Researcher: The target is a type II toxin-antitoxin system HicB family antitoxin from Paludibaculum.

Target sequence: MADQYIAVVEQGERNLSAYFPDLPGCVATGSDLEELKANLAVALRRHLEAMRAHGEEPPAPGTQFLTVETP

Starting nanobody, numbered sequentially along the chain: QVQLQESGGGLVQAGGSLRLSCAASGRTSSIYAMGWFRQAPGKEREFVATVFIPIDKIVYADFVKGRFTLSRDNAKNMVYLQMNSLKPEDTAVYYCGASESGYGVIFVEDYDYWGQGTQVTVSS

Backbone model:
Amino acid sequence: MADQYIAVVEQGERNLSAYFPDLPGCVATGSDLEELKANLAVALRRHLEAMRAHGEEPPAPGTQFLTVETP
Amino acid sequence: QVQLQESGGGLVQAGGSLRLSCAASGRTSSIYAMGWFRQAPGKEREFVATVFIPIDKIVYADFVKGRFTLSRDNAKNMVYLQMNSLKPEDTAVYYCGASESGYGVIFVEDYDYWGQGTQVTVSS
Repeated sequence: MADQYIAVVEQGERNLSAYFPDLPGCVATGSDLEELKANLAVALRRHLEAMRAHGEEPPAPGTQFLTVETP
Repeated sequence: QVQLQESGGGLVQAGGSLRLSCAASGRTSSIYAMGWFRQAPGKEREFVATVFIPIDKIVYADFVKGRFTLSRDNAKNMVYLQMNSLKPEDTAVYYCGASESGYGVIFVEDYDYWGQGTQVTVSS
């Protein structure tokens, strides 16, 4: 069963960029969130397949997110 | 097209340091990542360190363990690898790579351009 990985989205110089904290090196860009989400799905699948092809097991997701109100 | 030129390799005693440089020229605006891989004789080229340029995020291979530091000079299209606490097992040809794909930055298959390599030899 595939796990869910948290992606962090940042505004880059030209468009949106994202990475997965639990999968170092798995990245994507996109001109808007819709495109970015599609590219992240592609990047994730490709990254996991490459890890296994190189004899590595993907790590379990270990990142959580929280929102904290400012005082 | 992008051209990559490495420099800074050499012979050093174990525990020593070297600084590698990679200069990119040509159509550099299309690059999403620049980084370093290495290849020892009879082994596959393996990831060392890279930068995902759009957000300046640096990724290191696990074996680096804080011994190597990657840095970038945006204005000069330069990437540097400061290698400290060198061990004999770090002996390899170090290659600079550049990627236009934007889908990953740690696999050899992610990289479209390569330099000719610079030899690093660490004596015991």

Modeller: All structures and binding effects here are computational predictions, with nothing measured in a laboratory.

Researcher: Is F52M/G102M predicted to improve binding?

Modeller: No, predicted binding is far worse. Binder F52, in CDR2, lies against target strand residues S17, V27 and T29, while G102, in CDR3, just grazes target V27, A28 and T29. The mutant cannot be placed reliably, so the cause is unclear. We keep the starting design.

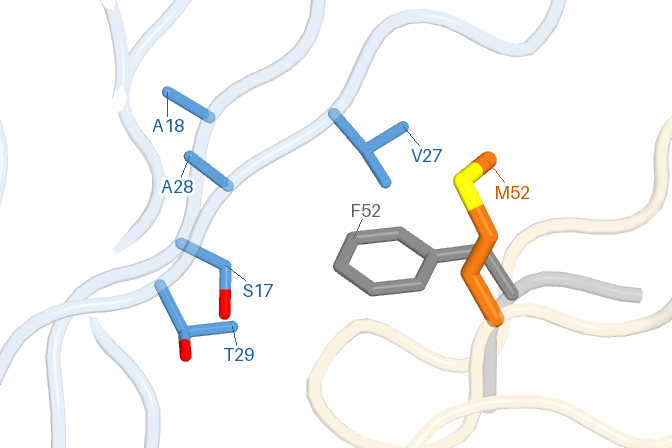
F52M near target S17, V27 and T29, with the old side chain gray, the new one orange and target residues blue. Throughout, dashed lines are the polar contacts of just the one model drawn; the description keeps to bonds found in a majority of the models.

Researcher: Does F52M/I55L outperform the starting design in the model?

Modeller: No, it underperforms badly, again without a dependable pose. Binder I55, also in CDR2, normally rests on target E10 and Y19. Both rounds share F52M, suggesting that a flexible methionine replaces the flat ring poorly, though neither isolates it.

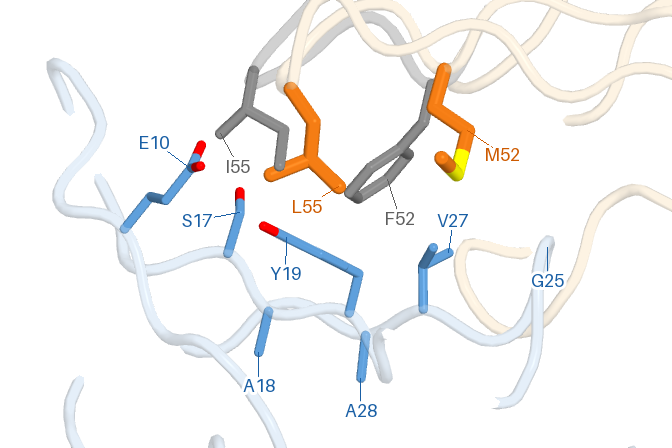
I55L and F52M beside target E10, S17, Y19 and V27.

Researcher: What would you expect from K57L/F107Y?

Modeller: Expect stronger binding, probably. In CDR2, leucine keeps the lysine's contact with target Y19, offering that ring an uncharged partner. In CDR3, tyrosine preserves the phenylalanine's fit against target helix residues H47, A50, M51 and H54, and its hydroxyl allows a hydrogen bond to target E56. Binder I55 also reaches target S17, while binder S29 loses a backbone hydrogen bond to target R14. Either mutation could drive the gain, and both carry forward into the best design so far.

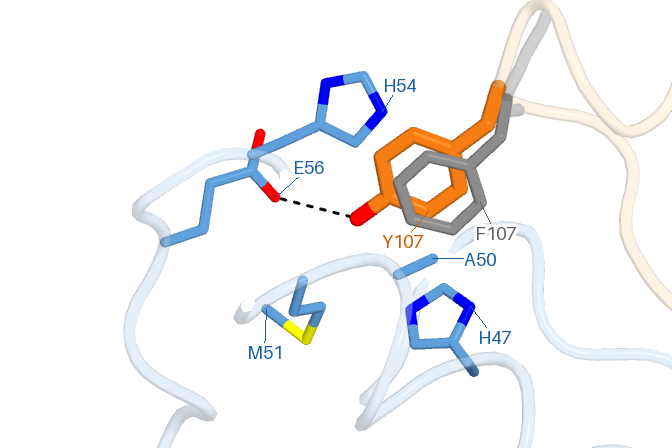
F107Y among target H47, A50, M51, H54 and E56.

Researcher: What verdict would you give I55N/Y103E?

Modeller: Very unfavourable; predicted binding drops sharply. N55 hydrogen-bonds to target E10 but gives up the isoleucine's packing. Binder Y103, in CDR3, lies along target helix residues N39, V42, A43 and R46, hydrogen-bonding to N39 and, backbone to backbone, to target V27. Glutamate trades all that for a backbone hydrogen bond to R46. The new polar contacts apparently cannot repay the lost surface.

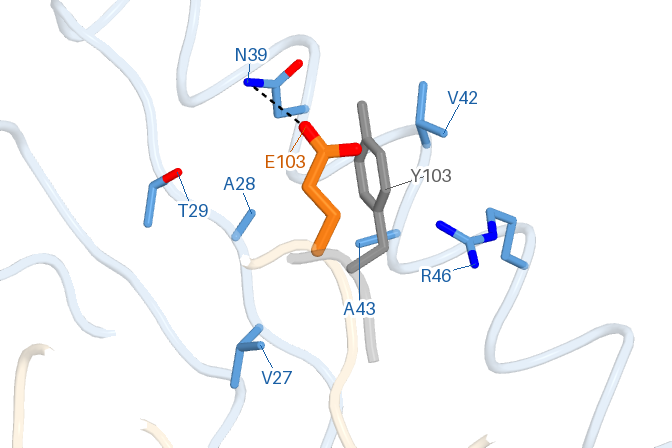
Y103E near target V27, N39, V42, A43 and R46.

Researcher: Does Y103F/Y107A enhance modelled binding?

Modeller: No, it greatly reduces it. F103 still touches target N39, V42 and A43, but loses R46 and the hydrogen bonds to N39 and V27. A107 makes no lasting contact, presumably being too short to cover the helix as tyrosine did.

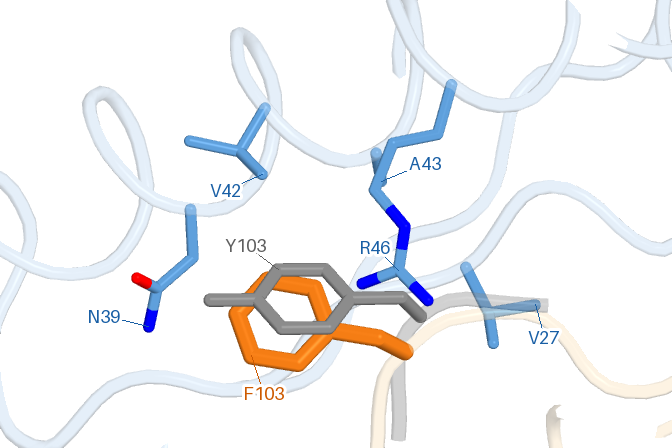
Y103F beside target N39, V42, A43 and R46.

Researcher: Does G102Y/Y107I gain or lose predicted affinity against the best design so far?

Modeller: It loses a great deal. Y102 adds a backbone hydrogen bond with target T29, but binder Y103 lets go of target N39. I107 reaches only target R46 and A50, abandoning H47, M51, H54 and E56. Hydrophobicity alone seems insufficient at binder position 107.

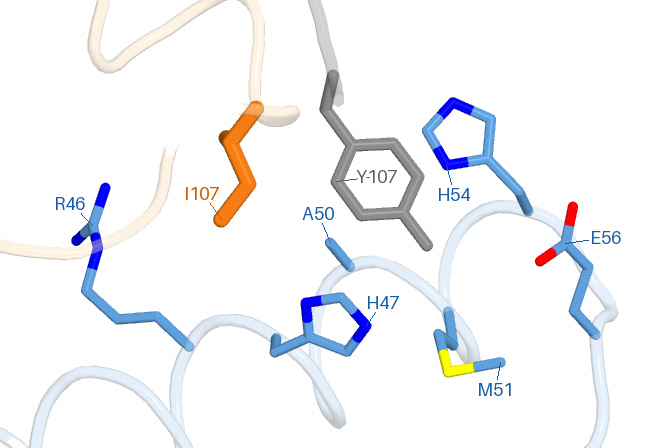
Y107I near target R46, H47, A50, H54 and E56.

Researcher: Should I106S/Y107M improve binding in the model?

Modeller: No, predicted binding worsens. Binder I106, in CDR3, nestles against target loop residues P24 and G25 and against H47, all of which the smaller serine merely brushes. M107 holds target H47 and A50 but misses M51, H54 and E56. Both mutations thin the packing, so either may contribute.

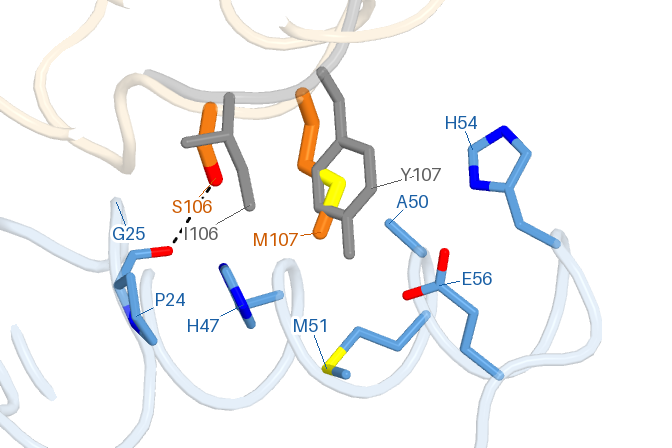
Y107M and I106S with target P24, G25, H47, A50 and H54.

Researcher: Is L57T/V105G predicted to outperform the best design so far?

Modeller: No, it falls far behind, and its placement is too uncertain to read new contacts. Binder V105, in CDR3, sits against target G25 and shares a backbone hydrogen bond with it. Glycine removes the side chain and may loosen the loop, while threonine offers target Y19 less nonpolar surface than leucine.

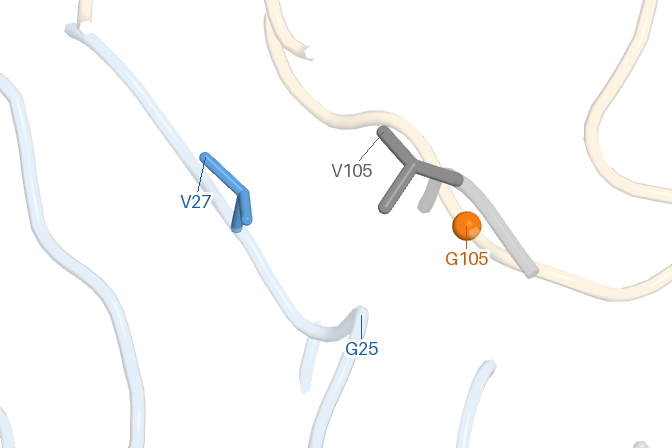
V105G near target G25 and V27.

Researcher: What do you expect if Y32I/L57Q is applied?

Modeller: Expect weaker binding, likely. Binder Y32, in CDR1, leans on target T29, a contact isoleucine does not sustain. Q57 still meets target Y19, though with a more polar side chain. Binder Y107 also loses its hydrogen bond to target E56, so the cost may be spread around.

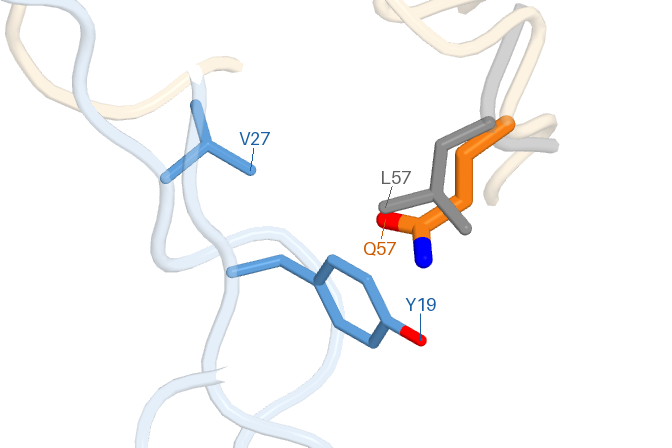
L57Q beside target Y19 and V27.

Researcher: And your verdict on F52N/Y103V?

Modeller: Strongly unfavourable; computed binding goes down. N52 hydrogen-bonds to target S17 and T29 but stays packed only against V27. V103 keeps target N39, V42 and A43 while losing R46 and the tyrosine's hydrogen bonds. Binder V105 loses its backbone bond to target G25 as well. Again, polar contacts seem poor compensation for lost rings.

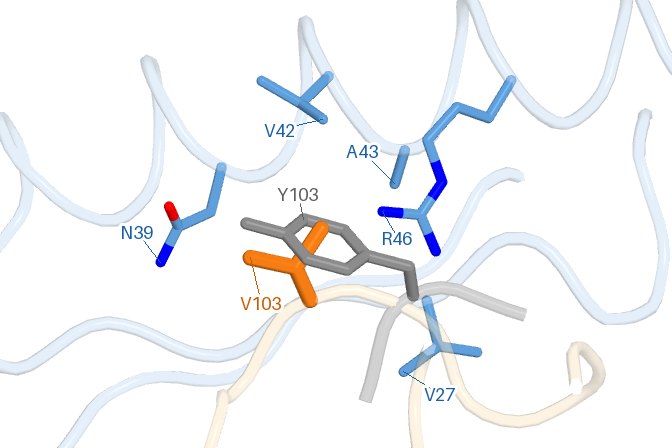
Y103V near target N39, V42, A43 and R46.

Researcher: Does F52V/Y103I enhance predicted binding?

Modeller: No, it reduces it severely. V52 touches only target V27, and I103 only target N39 and A43. Both are nonpolar, which suggests these sites need the breadth of an aromatic ring as well as its hydrophobicity.

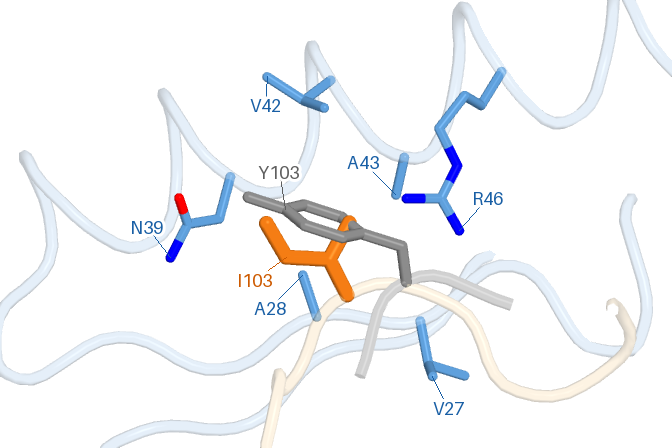
Y103I with target V27, N39, V42, A43 and R46.

Researcher: Does G104M/V105I gain or lose affinity in the predictions?

Modeller: It gains affinity, as modelled. Binder G104, in CDR3, hardly meets target G25 and V27, whereas methionine extends to target R46 and H47. I105 retains the valine's packing and backbone bond with G25 and adds V27. The extra nonpolar contact plausibly outweighs losing binder Y103's hydrogen bond to target N39 and binder I106's contact with G25. Both mutations join K57L/F107Y in the best design so far.

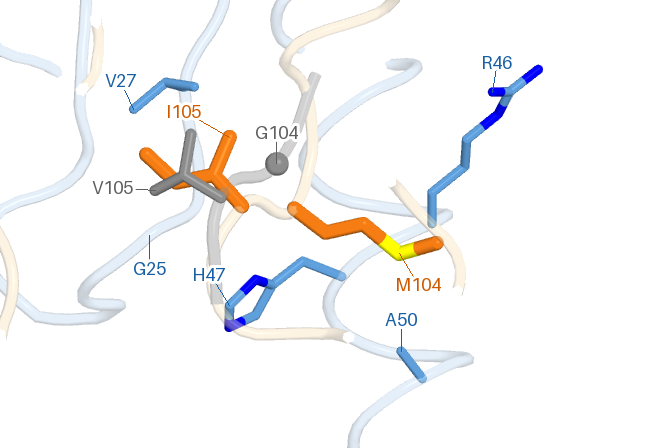
V105I and G104M among target G25, V27, R46 and H47.

Researcher: Is F52M/I106L computed to improve binding?

Modeller: No, predicted binding becomes much worse. Binder F52 covers the target strands and I106 meets target P24 and H47, but the mutant has no trustworthy pose. F52M has now given this result with different partners, making it the likelier cause, though I106L is not cleared.

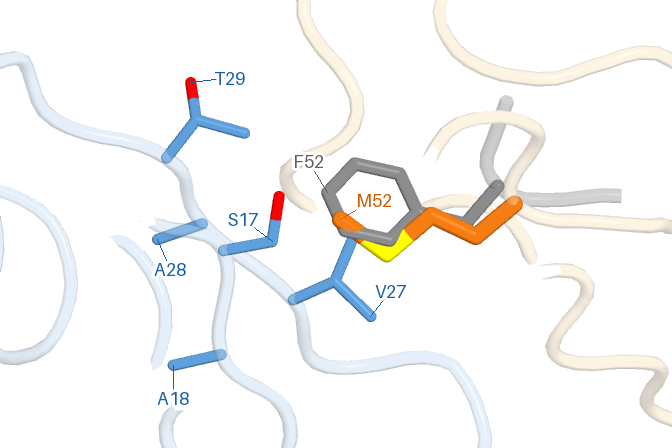
F52M near target S17, A18, V27, A28 and T29.

Researcher: Does Y103D/Y107D outperform the best design so far in the model?

Modeller: No, it underperforms by a wide margin. D103 forms a salt bridge with target R46 and keeps the backbone bond to V27, but leaves A28, N39 and V42. D107 holds nothing steadily, and its charge may sit poorly near target E56. Pairing charges apparently cannot replace the tyrosines' coverage.

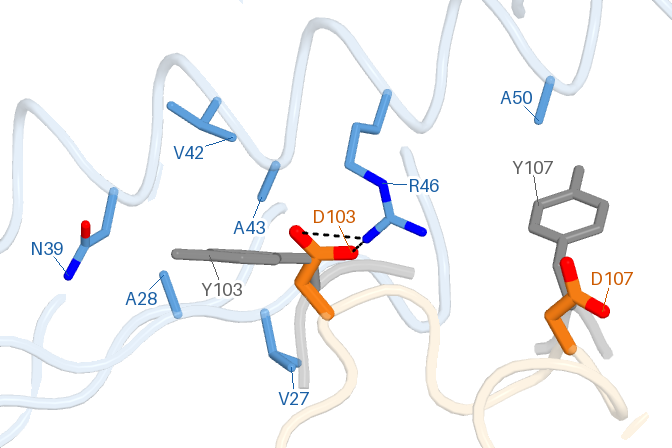
Y103D and Y107D near target V27, N39, A43, R46 and A50.

Researcher: What would you expect with F52N/I105R?

Modeller: Expect much weaker binding, likely. No reliable complex emerges, so I can only reason from the old contacts. Asparagine removes the binder's ring from the target strands, and arginine brings a long, charged side chain to where isoleucine fits against target G25 and V27.

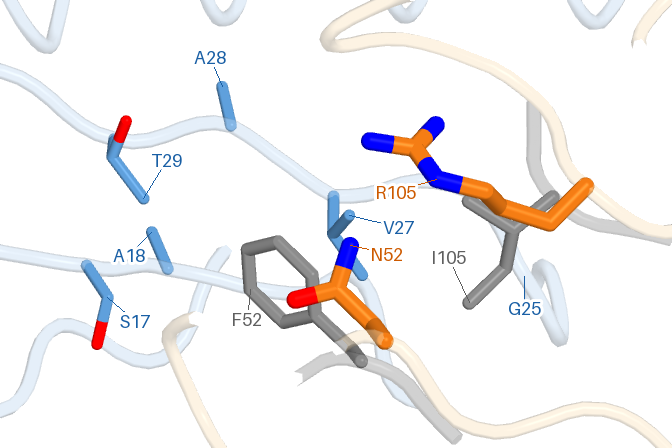
F52N and I105R beside target S17, G25, V27 and T29.

Researcher: What is the verdict on I55L/M104S?

Modeller: Unfavourable; predicted binding goes down. L55 touches target E10, S17 and Y19, just as isoleucine does. S104 exchanges the methionine's packing against target R46 and H47 for a hydrogen bond to H47. Binder I105 also loses target V27, and binder I106 loses target P24. That points toward M104S without isolating it.

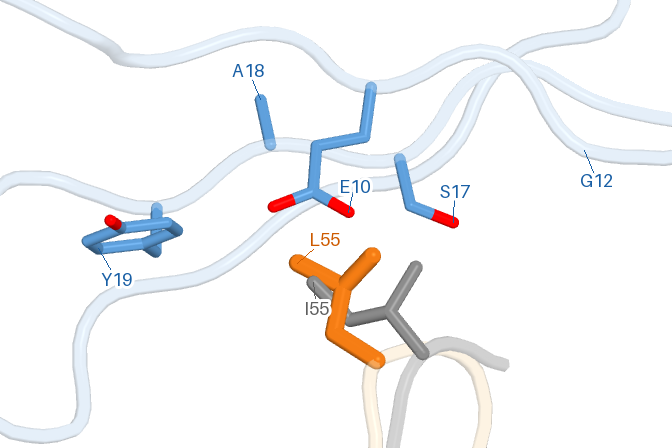
I55L near target E10, S17 and Y19.

Researcher: Which design comes out best overall?

Modeller: The one carrying K57L/G104M/V105I/F107Y. It has a confidently modelled interface and is predicted to bind far better than the start.

Final sequence: QVQLQESGGGLVQAGGSLRLSCAASGRTSSIYAMGWFRQAPGKEREFVATVFIPIDLIVYADFVKGRFTLSRDNAKNMVYLQMNSLKPEDTAVYYCGASESGYMIIYVEDYDYWGQGTQVTVSS

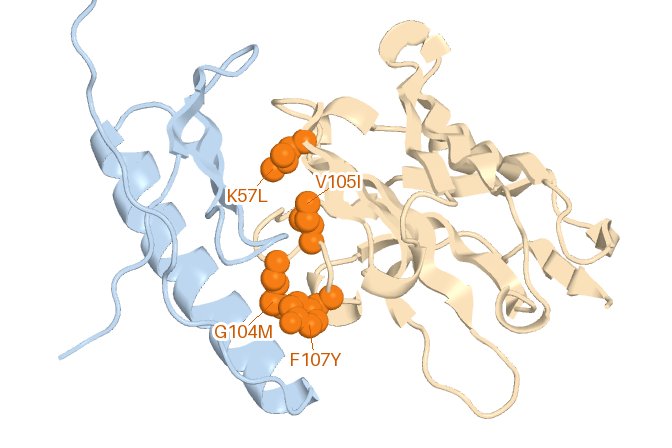
The whole final complex, with the target pale blue, the binder pale orange and side chains that differ from the start as orange spheres.

Researcher: What does this target want from a binder?

Modeller: The predictions favour broad aromatic and nonpolar coverage by CDR2 and CDR3. On the target strands, they favour binder F52 over S17, V27 and T29, supported by Y32, with aliphatic side chains at binder 55 and 57 against target Y19.

Along the target helix, they favour binder Y103 across N39 to R46, a long nonpolar M104 against R46 and H47, and Y107 across H47 to H54, with its hydroxyl available to target E56. Isoleucines at binder 105 and 106 suit the surface around target P24, G25, V27 and H47, while backbone hydrogen bonds join binder 103 to target V27 and binder 105 to target G25.

They disfavour removing the rings at binder 52, 103 and 107, or trading packing for small polar or charged side chains, even when a hydrogen bond or salt bridge results. Larger residues at binder 102 also appear only in poorer designs. Since mutations always come in pairs, each single-position preference remains an inference.